# Designing a nanobody against a response regulator

The target is a response regulator transcription factor from the Terrabacteria group, possibly just one domain of it.

Target sequence: MKLAAVVADLMMYSRIEAVASAAGAGLVRVDTPAELPPPGELDLVLIDWSARHPDWAKAIRGWLGSNTSARVIMFGQHTDLVAHREARAAGLGPMVARSKLISDLARLID

Starting nanobody, numbered sequentially along the chain: QVQLQESGGGLVQPGGSLRLSCAASGTIDELYRMGWYRQAPGKERELVASITYSDLTNYAESVEGRFTISRDNVKNTLYLQMNSLKPEDTAMYYCRDMTWDSWGQGTQVTVSS

Predicted complex (target, then binder):
């Protein structure tokens, strides 16, 4: 299992890293979706949507434009209604609460 | 947890067509990327087609131009229209929620004269 995290928040990265390490999964951190490794090298990408820039939706769609089995899960503050609406409007996937991502992450990796 | 159920498989002659359906129960608003996979005997499961909520589609090279993935968000149903079928398309076909990694049980497609 090879993961990438698009996350700048070091506390959130540390929580993701702890779960990935316990599962024996590889993990790389990048600052933006444009820096993601090729889709064929990854199984799961976790994106801090609260840190989004306007060009992120296009970059993520471009990354998904290859026929890949890699999954994308966006996370952020569950009370941020604007972020939820923008994620839906971009058609990329749901934005999930940070706590839900962490609680589910071990299952998602297996 | 979403549950997925495929239907529409069967036996068809080369050059024929089939339409697969995948009924999803649960909250489809949280299922932004869906896919069809197939697994032939002795082979690894491979991604055939994927679609996002905004209808961004992708296809395996072997099926492009012949297969069409679509979705009906009112019925919570994913479709795969398969045209110009070949014997090498013979496989068990699976529907997948590519966000939360849920799978259907599969439907068999057999292309044989």
């Amino acid at each position: 299992m090879k993961l990438a995290a698009v996350v700048a928040d070091l506390m959130m990265y540390s929580r993701i890293e702890a779960v990935a390490s316990a599962a024996g999964a590889g993990l790389v951190r990048v600052d933006t979706p444009a820096e993601l490794p090729p889709p064929g090298e990854l199984d799961l990408v976790l994106i801090d949507w609260s840190a989004r820039h306007p060009d992120w939706a296009k970059a993520i769609r471009g990354w998904l434009g290859s026929n890949t089995s890699a999954r994308v899960i966006m996370f952020g503050q569950h009370t941020d209604l604007v972020a939820h609406r923008e994620a839906r409007a971009a058609g990329l996937g749901p934005m999930v609460a940070r706590s839900k991502l962490i609680s589910d992450l071990a299952r998602l990796i297996d | 947890q979403v549950q997925l159920q495929e239907s529409g498989g069967g036996l068809v002659q080369p050059g024929g067509s089939l339409r697969l359906s995948c009924a999803a129960s649960g909250t489809i608003d949280e299922l932004y990327r869906m896919g069809w996979y197939r697994q032939a005997p002795g082979k690894e499961r491979e991604l055939v087609a994927s679609i996002t909520y905004s209808d961004l589609t992708n296809y395996a090279e072997s099926v492009e131009g012949r297969f069409t993935i679509s979705r009906d968000n009112v019925k919570n149903t994913l479709y795969l229209q398969m045209n110009s079928l070949k014997p090498e398309d013979t496989a068990m076909y699976y529907c997948r929620d590519m966000t939360w990694d849920s799978w259907g049980q599969g439907t068999q497609v057999t292309v044989s004269s």

All structures and binding effects described here are predicted by computation, not measured in a lab.

## Round 1: Position 58

The first change puts glutamate in place of Asn58, in the nanobody's CDR2. The asparagine hydrogen-bonds to the backbone of the target's Leu64 and rests against Gly65, Ser66 and Asn67, where a helix gives way to a loop.

The variant ranks far worse, so the starting design remains the parent sequence. The model finds no reliable way to dock it. A longer, negatively charged side chain probably fits badly against the backbone carbonyls at the end of a helix.

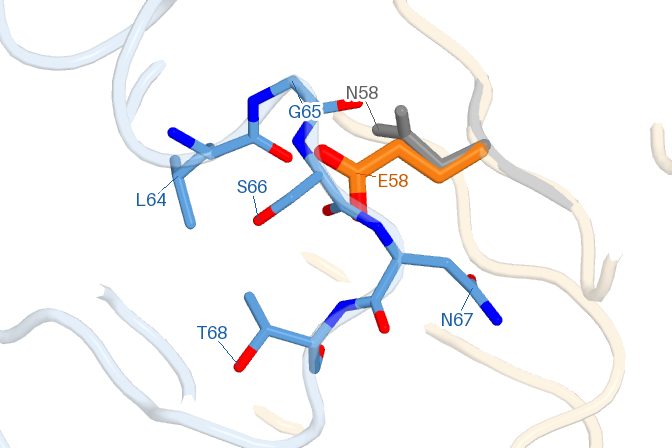
Glutamate in place of Asn58, laid onto the parent's pose near target residues Leu64 to Thr68, with the old side chain gray, the new one orange and the target blue. In every panel, a dashed line is a polar contact in that particular model; some don't hold up in repeat predictions, and the text doesn't count them.

## Round 2: Position 33

Next comes methionine in place of Arg33, in CDR1. The arginine lies against the target's Leu64 and hydrogen-bonds to the backbone of Thr68 and Ala70.

Predicted affinity falls steeply, and the change is dropped. No dependable complex emerges, but the chemistry suggests a cause: methionine keeps much of arginine's reach while lacking the charged tip that donates hydrogen bonds to the target's loop.

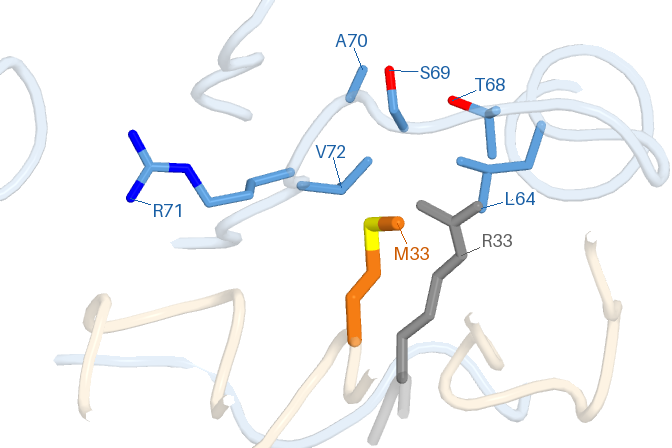
Methionine in place of Arg33, beside the target's Leu64 and Thr68 to Val72.

## Round 3: Position 32

Phenylalanine in place of Tyr32 removes a hydroxyl from CDR1. The tyrosine hydrogen-bonds to the target's Arg88 and also contacts Leu92, Gly93 and Pro94.

By the model, this design is more likely to bind, and it becomes the parent sequence. The ring now sits among the target's Leu64, Val72, Met74 and Leu92. Nearby, the nanobody's Tyr53 gains contact with the target's Gly93, and its Ser54 hydrogen-bonds to the backbone of Gly91. Without a hydroxyl to satisfy, the ring seems free to settle into a greasy pocket.

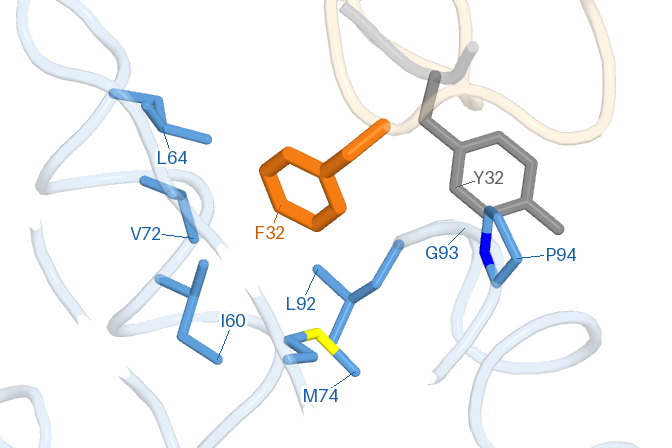
Phenylalanine in place of Tyr32, with target residues including Leu64, Val72, Met74 and Leu92.

## Round 4: Positions 50 and 58

CDR2 takes asparagine in place of Ser50 and lysine in place of Asn58. The serine only grazes the target's Asn67. In the current parent, Asn58 lies along the target's Gly65 to Asn67 and hydrogen-bonds to the backbone of Gly65.

The pair badly underperforms in silico and is discarded, with no trustworthy pose to inspect. Either change could be responsible. Still, lysine is long and charged, like the glutamate of round 1, which hints that position 58 needs something compact.

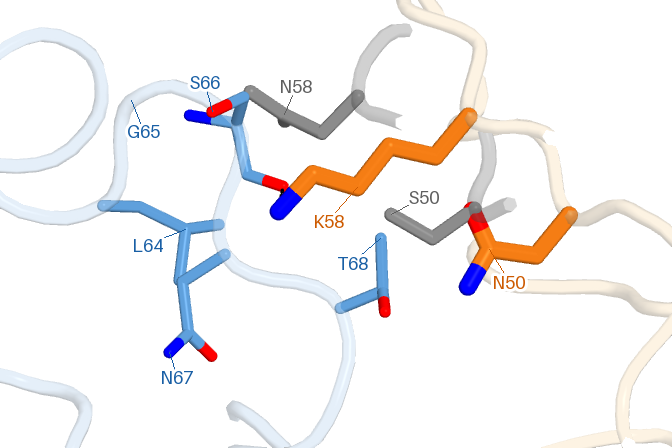
Asparagine in place of Ser50 and lysine in place of Asn58, near the target's Leu64 to Thr68.

## Round 5: Position 31

This round tries serine in place of Leu31, a CDR1 residue that just brushes the target's Pro94.

The model rates the variant far less likely to bind and cannot place it with confidence, so the parent stays. Such a faint contact does not explain so large a loss. A polar residue here may alter the shape of the loop that presents Phe32 and Arg33.

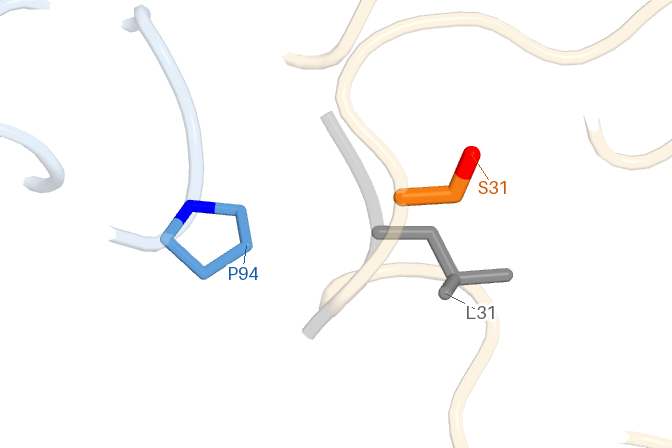
Serine in place of Leu31, next to the target's Pro94.

## Round 6: Positions 32 and 54

The changes are methionine in place of Phe32 and tyrosine in place of Ser54. The phenylalanine occupies the target's pocket of Leu64, Val72, Met74 and Leu92, while the serine touches Gly91 and hydrogen-bonds to its backbone.

Together they rank far worse, and neither is kept. The docking is too uncertain to separate their effects. Flexible methionine may fill the pocket less well than a flat ring, or tyrosine may be too bulky so close to the target's backbone.

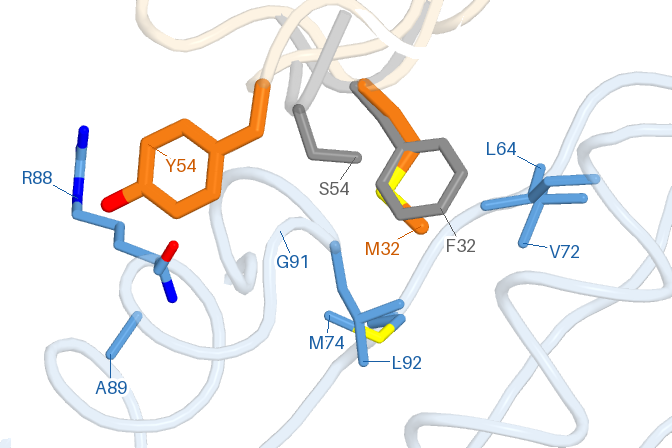
Methionine in place of Phe32 and tyrosine in place of Ser54, with target residues including Leu64, Val72, Met74, Gly91 and Leu92.

## Round 7: Positions 53 and 54

Here CDR2 gets asparagine in place of Tyr53 and glycine in place of Ser54. The tyrosine hydrogen-bonds to the target's Arg88 and spreads across Leu92, Gly93 and Pro94. The serine still has its backbone partner in the target's Gly91.

Predicted affinity rises, and both changes enter the parent sequence. Asn53 hydrogen-bonds to the backbone of the target's Leu92, and Gly54 hardly meets Gly91. With less side-chain contact than before, the gain may come from a more comfortable CDR2 turn, since asparagine and glycine both suit tight turns. This round cannot say which matters more.

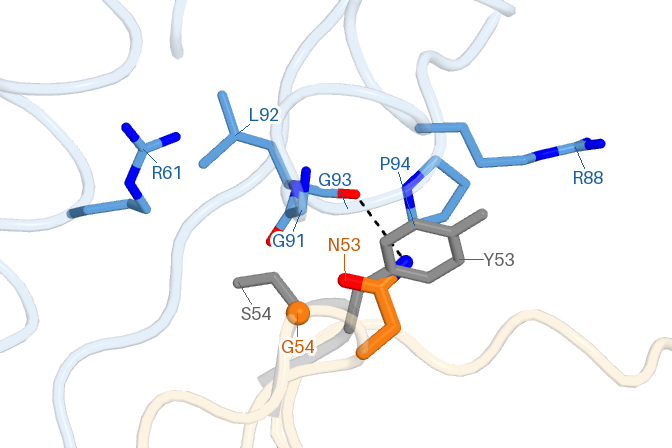
Asparagine in place of Tyr53 and glycine in place of Ser54, near the target's Arg88 and Gly91 to Pro94.

## Round 8: Positions 99 and 100

In CDR3, valine goes in place of Thr99 and phenylalanine in place of Trp100. The threonine contacts the target's Ile73, and the tryptophan lies against the target's Val96, Lys100, Asp104 and Leu108.

This variant ranks worse and is set aside. Val99 now touches the target's Pro94, and Phe100 reaches only Pro94 and Val96, leaving the helical residues behind. The nanobody's Phe32 also trades the target's Leu64 and Leu92 for Arg88, and its Arg33 no longer rests on Thr68. The smaller ring may be unable to span tryptophan's patch, though valine could share the blame.

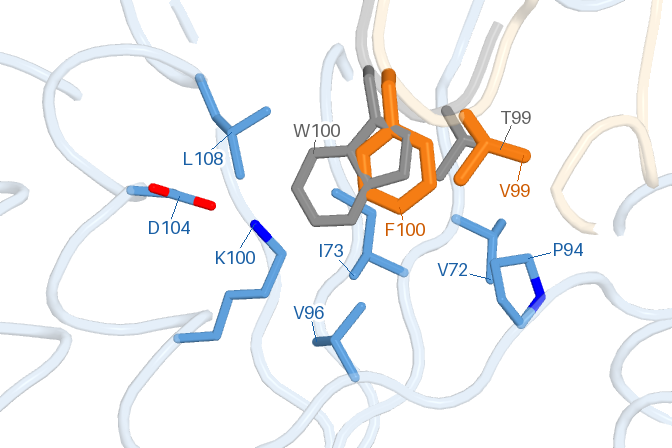
Valine in place of Thr99 and phenylalanine in place of Trp100, with target residues including Ile73, Pro94, Val96, Lys100, Asp104 and Leu108.

## Round 9: Position 58

The change is threonine in place of Asn58. In this parent, the asparagine hydrogen-bonds to the backbone of the target's Leu64 and runs alongside Gly65, Ser66 and Asn67.

Threonine outperforms the parent in silico and is carried forward. It nestles against the target's Gly65 and Asn67 and hydrogen-bonds to the latter. A short, neutral, polar side chain appears to suit this spot, which fits the poor showing of the glutamate and lysine variants. Threonine's branched shape also favors strands, and may steady the nanobody here.

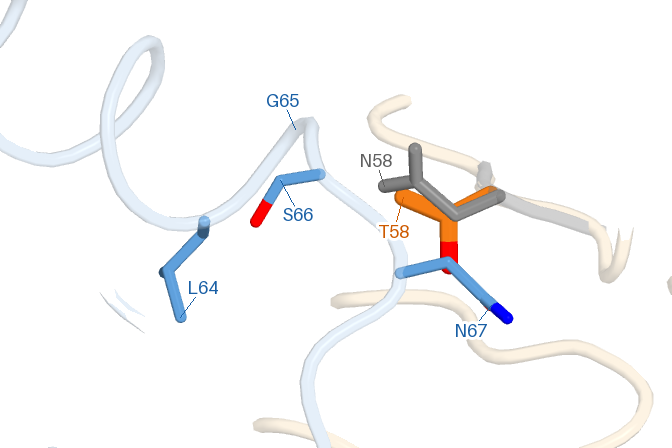
Threonine in place of Asn58, against the target's Leu64 to Asn67.

## Round 10: Position 53

Tyrosine in place of Asn53 restores the original residue, this time beside Gly54. In the current model, the asparagine only skims the target's loop from Gly91 to Pro94.

Predicted affinity is essentially unchanged, and Asn53 stays. The tyrosine contacts the target's Arg88 and Gly93, and the nanobody's Thr52 gains a hydrogen bond to the backbone of Gly91. Meanwhile, Arg33 stops resting on the target's Thr68, and Thr99 leaves the target's Ile73. Position 53 looks tolerant, which suggests that glycine contributed more in round 7, although the background has since changed.

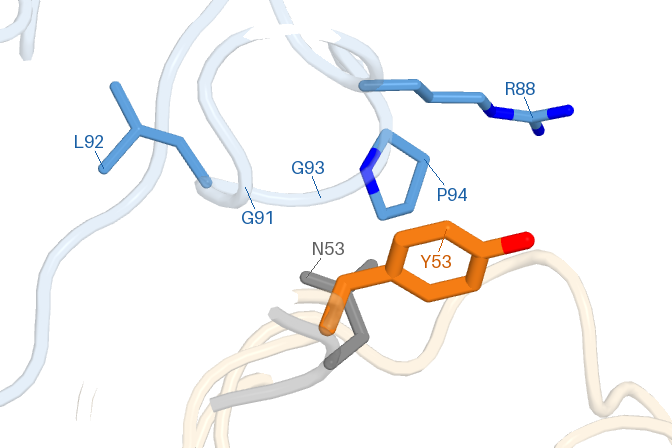
Tyrosine in place of Asn53, by the target's Arg88 and Gly91 to Pro94.

## Round 11: Positions 56 and 100

This round combines aspartate in place of Leu56, in CDR2, with asparagine in place of Trp100, in CDR3. The leucine leans on the target's helix at Arg61 and Leu64. The tryptophan covers the target's Val96, Lys100, Asp104 and Leu108.

The result is far less likely to bind, by the model, and the parent is retained. No convincing pose is found. Both changes swap a hydrophobic side chain for a smaller polar one, so lost nonpolar contact at either site is a plausible cause.

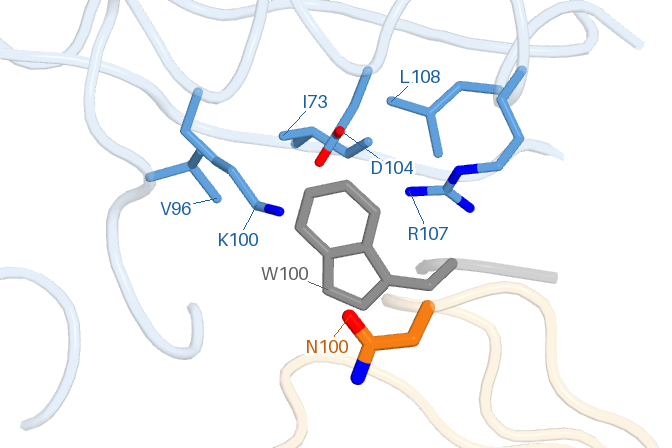
Asparagine in place of Trp100, with target residues including Val96, Lys100, Asp104 and Leu108.

## Round 12: Position 33

Now tryptophan goes in place of Arg33. The arginine touches the target's Leu64 and Thr68, and hydrogen-bonds to the backbone of Thr68 and Ala70.

The ranking drops sharply, so arginine stays. The model cannot settle on a binding mode. A rigid, bulky ring probably cannot reach the loop's carbonyls as a slender, positively charged side chain does.

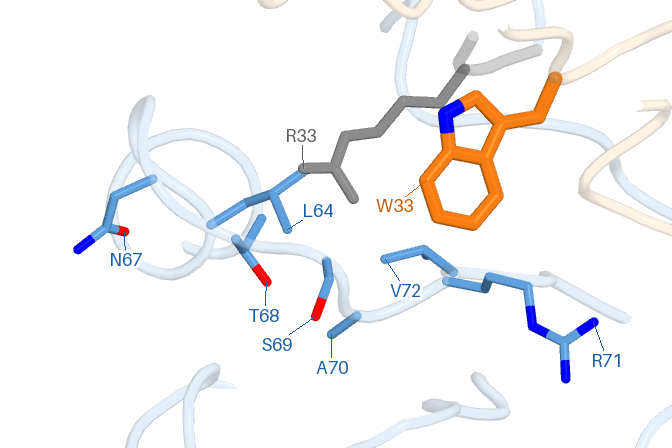
Tryptophan in place of Arg33, beside the target's Leu64 and Asn67 to Val72.

## Round 13: Positions 31 and 33

CDR1 receives alanine in place of Leu31 and lysine in place of Arg33. The leucine has only a glancing contact with the target's Pro94. The arginine rests on the target's Leu64 and Thr68 while bonding to the backbone of Thr68 and Ala70.

The pair ranks better and becomes the new parent sequence. Lys33 keeps the backbone hydrogen bonds, and Ala31 remains at the fringe of the target's Pro94. The nanobody's Phe32, whose modelled position varies between designs, regains the target's Val72 and Met74 and leaves Gly93. The nanobody's Asp29 forms a salt bridge with the target's Arg88, while its Glu30 loses one with Lys100 and its Thr99 parts from Ile73.

Lysine seems to preserve the essential chemistry of arginine, though neither change can claim the gain alone. Since alanine is accepted here, small size probably does not account for serine's result in round 5.

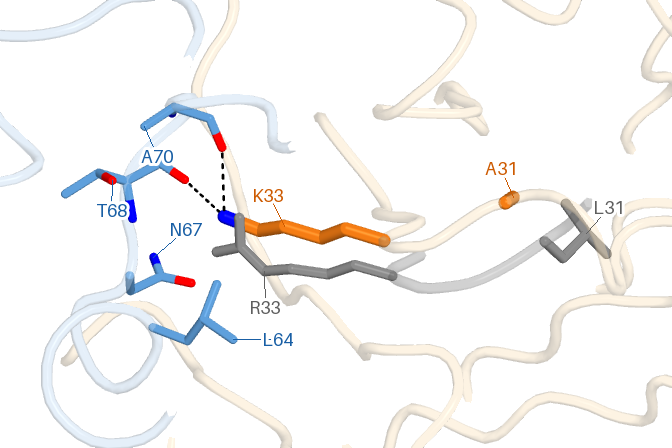
Alanine in place of Leu31 and lysine in place of Arg33, with the target's Leu64, Asn67, Thr68 and Ala70.

## Round 14: Position 56

Next is arginine in place of Leu56, whose side chain now contacts the target's Leu64.

Predicted affinity plunges, and leucine is kept. There is no reliable pose, but arginine would bring charge to a hydrophobic contact, close to the target's own positive Arg61. Taken with the aspartate variant of round 11, this suggests that position 56 prefers a nonpolar residue.

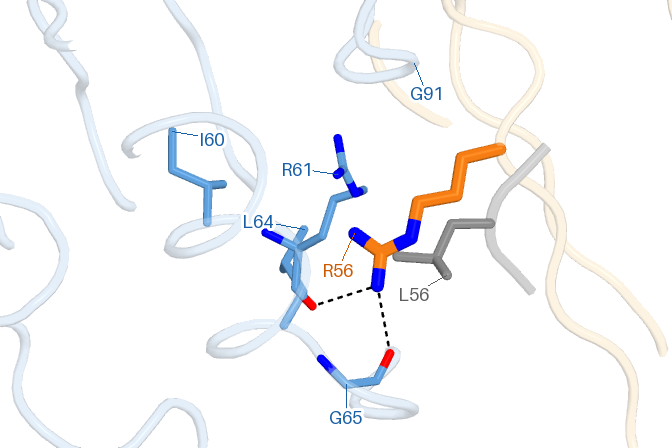
Arginine in place of Leu56, near target residues including Arg61, Leu64 and Gly65.

## Round 15: Position 52

Tyrosine in place of Thr52 adds a ring to CDR2, where the threonine makes only slight contact with the target's Leu64 and Gly91.

The variant ranks about level with the parent and is not adopted. Tyr52 lies against the target's Leu64 and Leu92 and hydrogen-bonds to the backbone of Gly93. However, the nanobody's Phe32 shifts from the target's Leu64 and Val72 toward Arg88 and Gly93, and Glu30 takes over from Asp29 in the salt bridge to Arg88. The rings may compete for the same surface, cancelling any benefit.

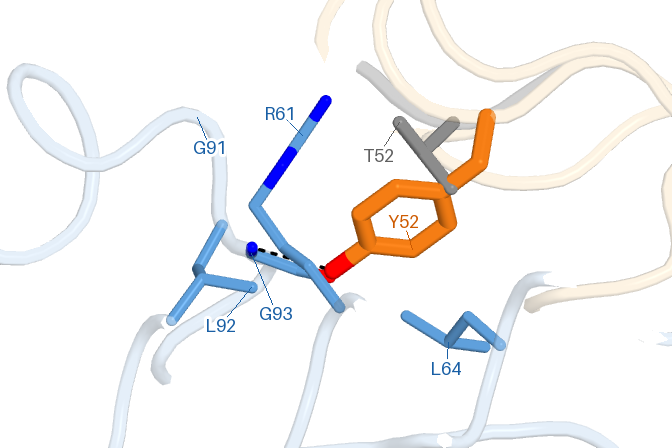
Tyrosine in place of Thr52, among the target's Arg61, Leu64 and Gly91 to Gly93.

## Round 16: Positions 32 and 33

The changes are isoleucine in place of Phe32 and tyrosine in place of Lys33. The phenylalanine sits among the target's Leu64, Val72, Met74 and Leu92, and the lysine bonds to the backbone of Thr68 and Ala70.

This combination falls far short of the parent in silico and is rejected. It yields no credible complex. Losing the positive charge at position 33 could be enough, judging by rounds 2 and 12, so isoleucine's own effect is unknown.

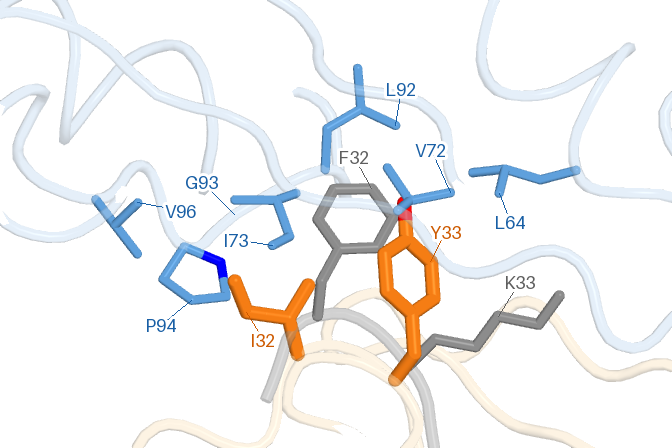
Isoleucine in place of Phe32 and tyrosine in place of Lys33, laid onto the parent's pose near target residues including Leu64, Val72 and Leu92.

## Round 17: Position 33

Glycine in place of Lys33 removes the side chain that hydrogen-bonds to the backbone of the target's Thr68 and Ala70.

By the model, binding becomes much less likely, and lysine stays. The pose is again uncertain. Glycine cannot crowd the target, so the likely problem is the missing charged donor, perhaps along with a floppier CDR1.

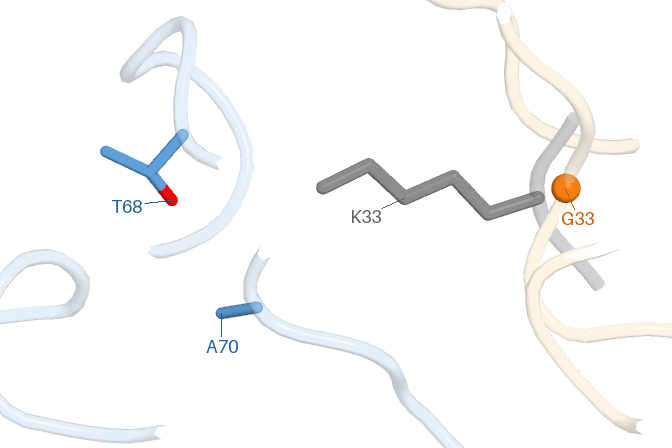
Glycine in place of Lys33, laid onto the parent's pose beside the target's Thr68 and Ala70.

## What this target wants

The best design is the one from round 13. It ranks far better than the start and has a confidently predicted interface. Its changes are Ala31, Phe32, Lys33, Asn53, Gly54 and Thr58.

Final sequence: QVQLQESGGGLVQPGGSLRLSCAASGTIDEAFKMGWYRQAPGKERELVASITNGDLTTYAESVEGRFTISRDNVKNTLYLQMNSLKPEDTAMYYCRDMTWDSWGQGTQVTVSS

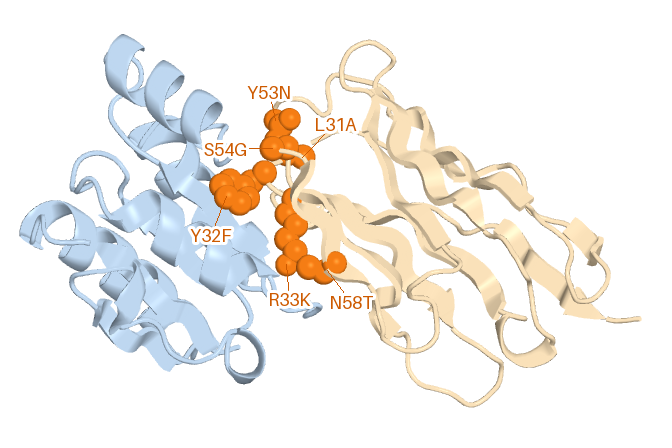
The final complex, with the target pale blue, the nanobody pale orange and the side chains that differ from the start as orange spheres.

In CDR1, the predictions favor phenylalanine at position 32, filling the target's pocket of Leu64, Val72, Met74 and Leu92. Position 33 appears to need a long, positive hydrogen-bond donor, lysine or arginine, for the backbone of the target's Thr68 and Ala70. Position 31 accepts leucine or alanine.

In CDR2, they favor a small residue at 54, hydrophobic leucine at 56 against the target's Leu64, and short, polar threonine at 58 beside the target's Gly65 to Asn67. Positions 52 and 53 can take tyrosine, with no predicted gain. In CDR3, they favor keeping Trp100 across the target's Val96, Lys100 and Leu108, though it was only ever changed alongside another residue.

Other modelled contacts were never tested directly. The nanobody's Asp29 and Asp101 form salt bridges with the target's Arg88 and Arg71 respectively, and its Tyr37, Leu47 and Met98 hold the target's loop from Asn67 to Ser69.

The predictions argue against uncharged residues at 33, serine at 31, and long, charged side chains at 56 or 58. They also give little reason to add bulk just to touch more of the target, especially if it pulls Phe32 from its pocket.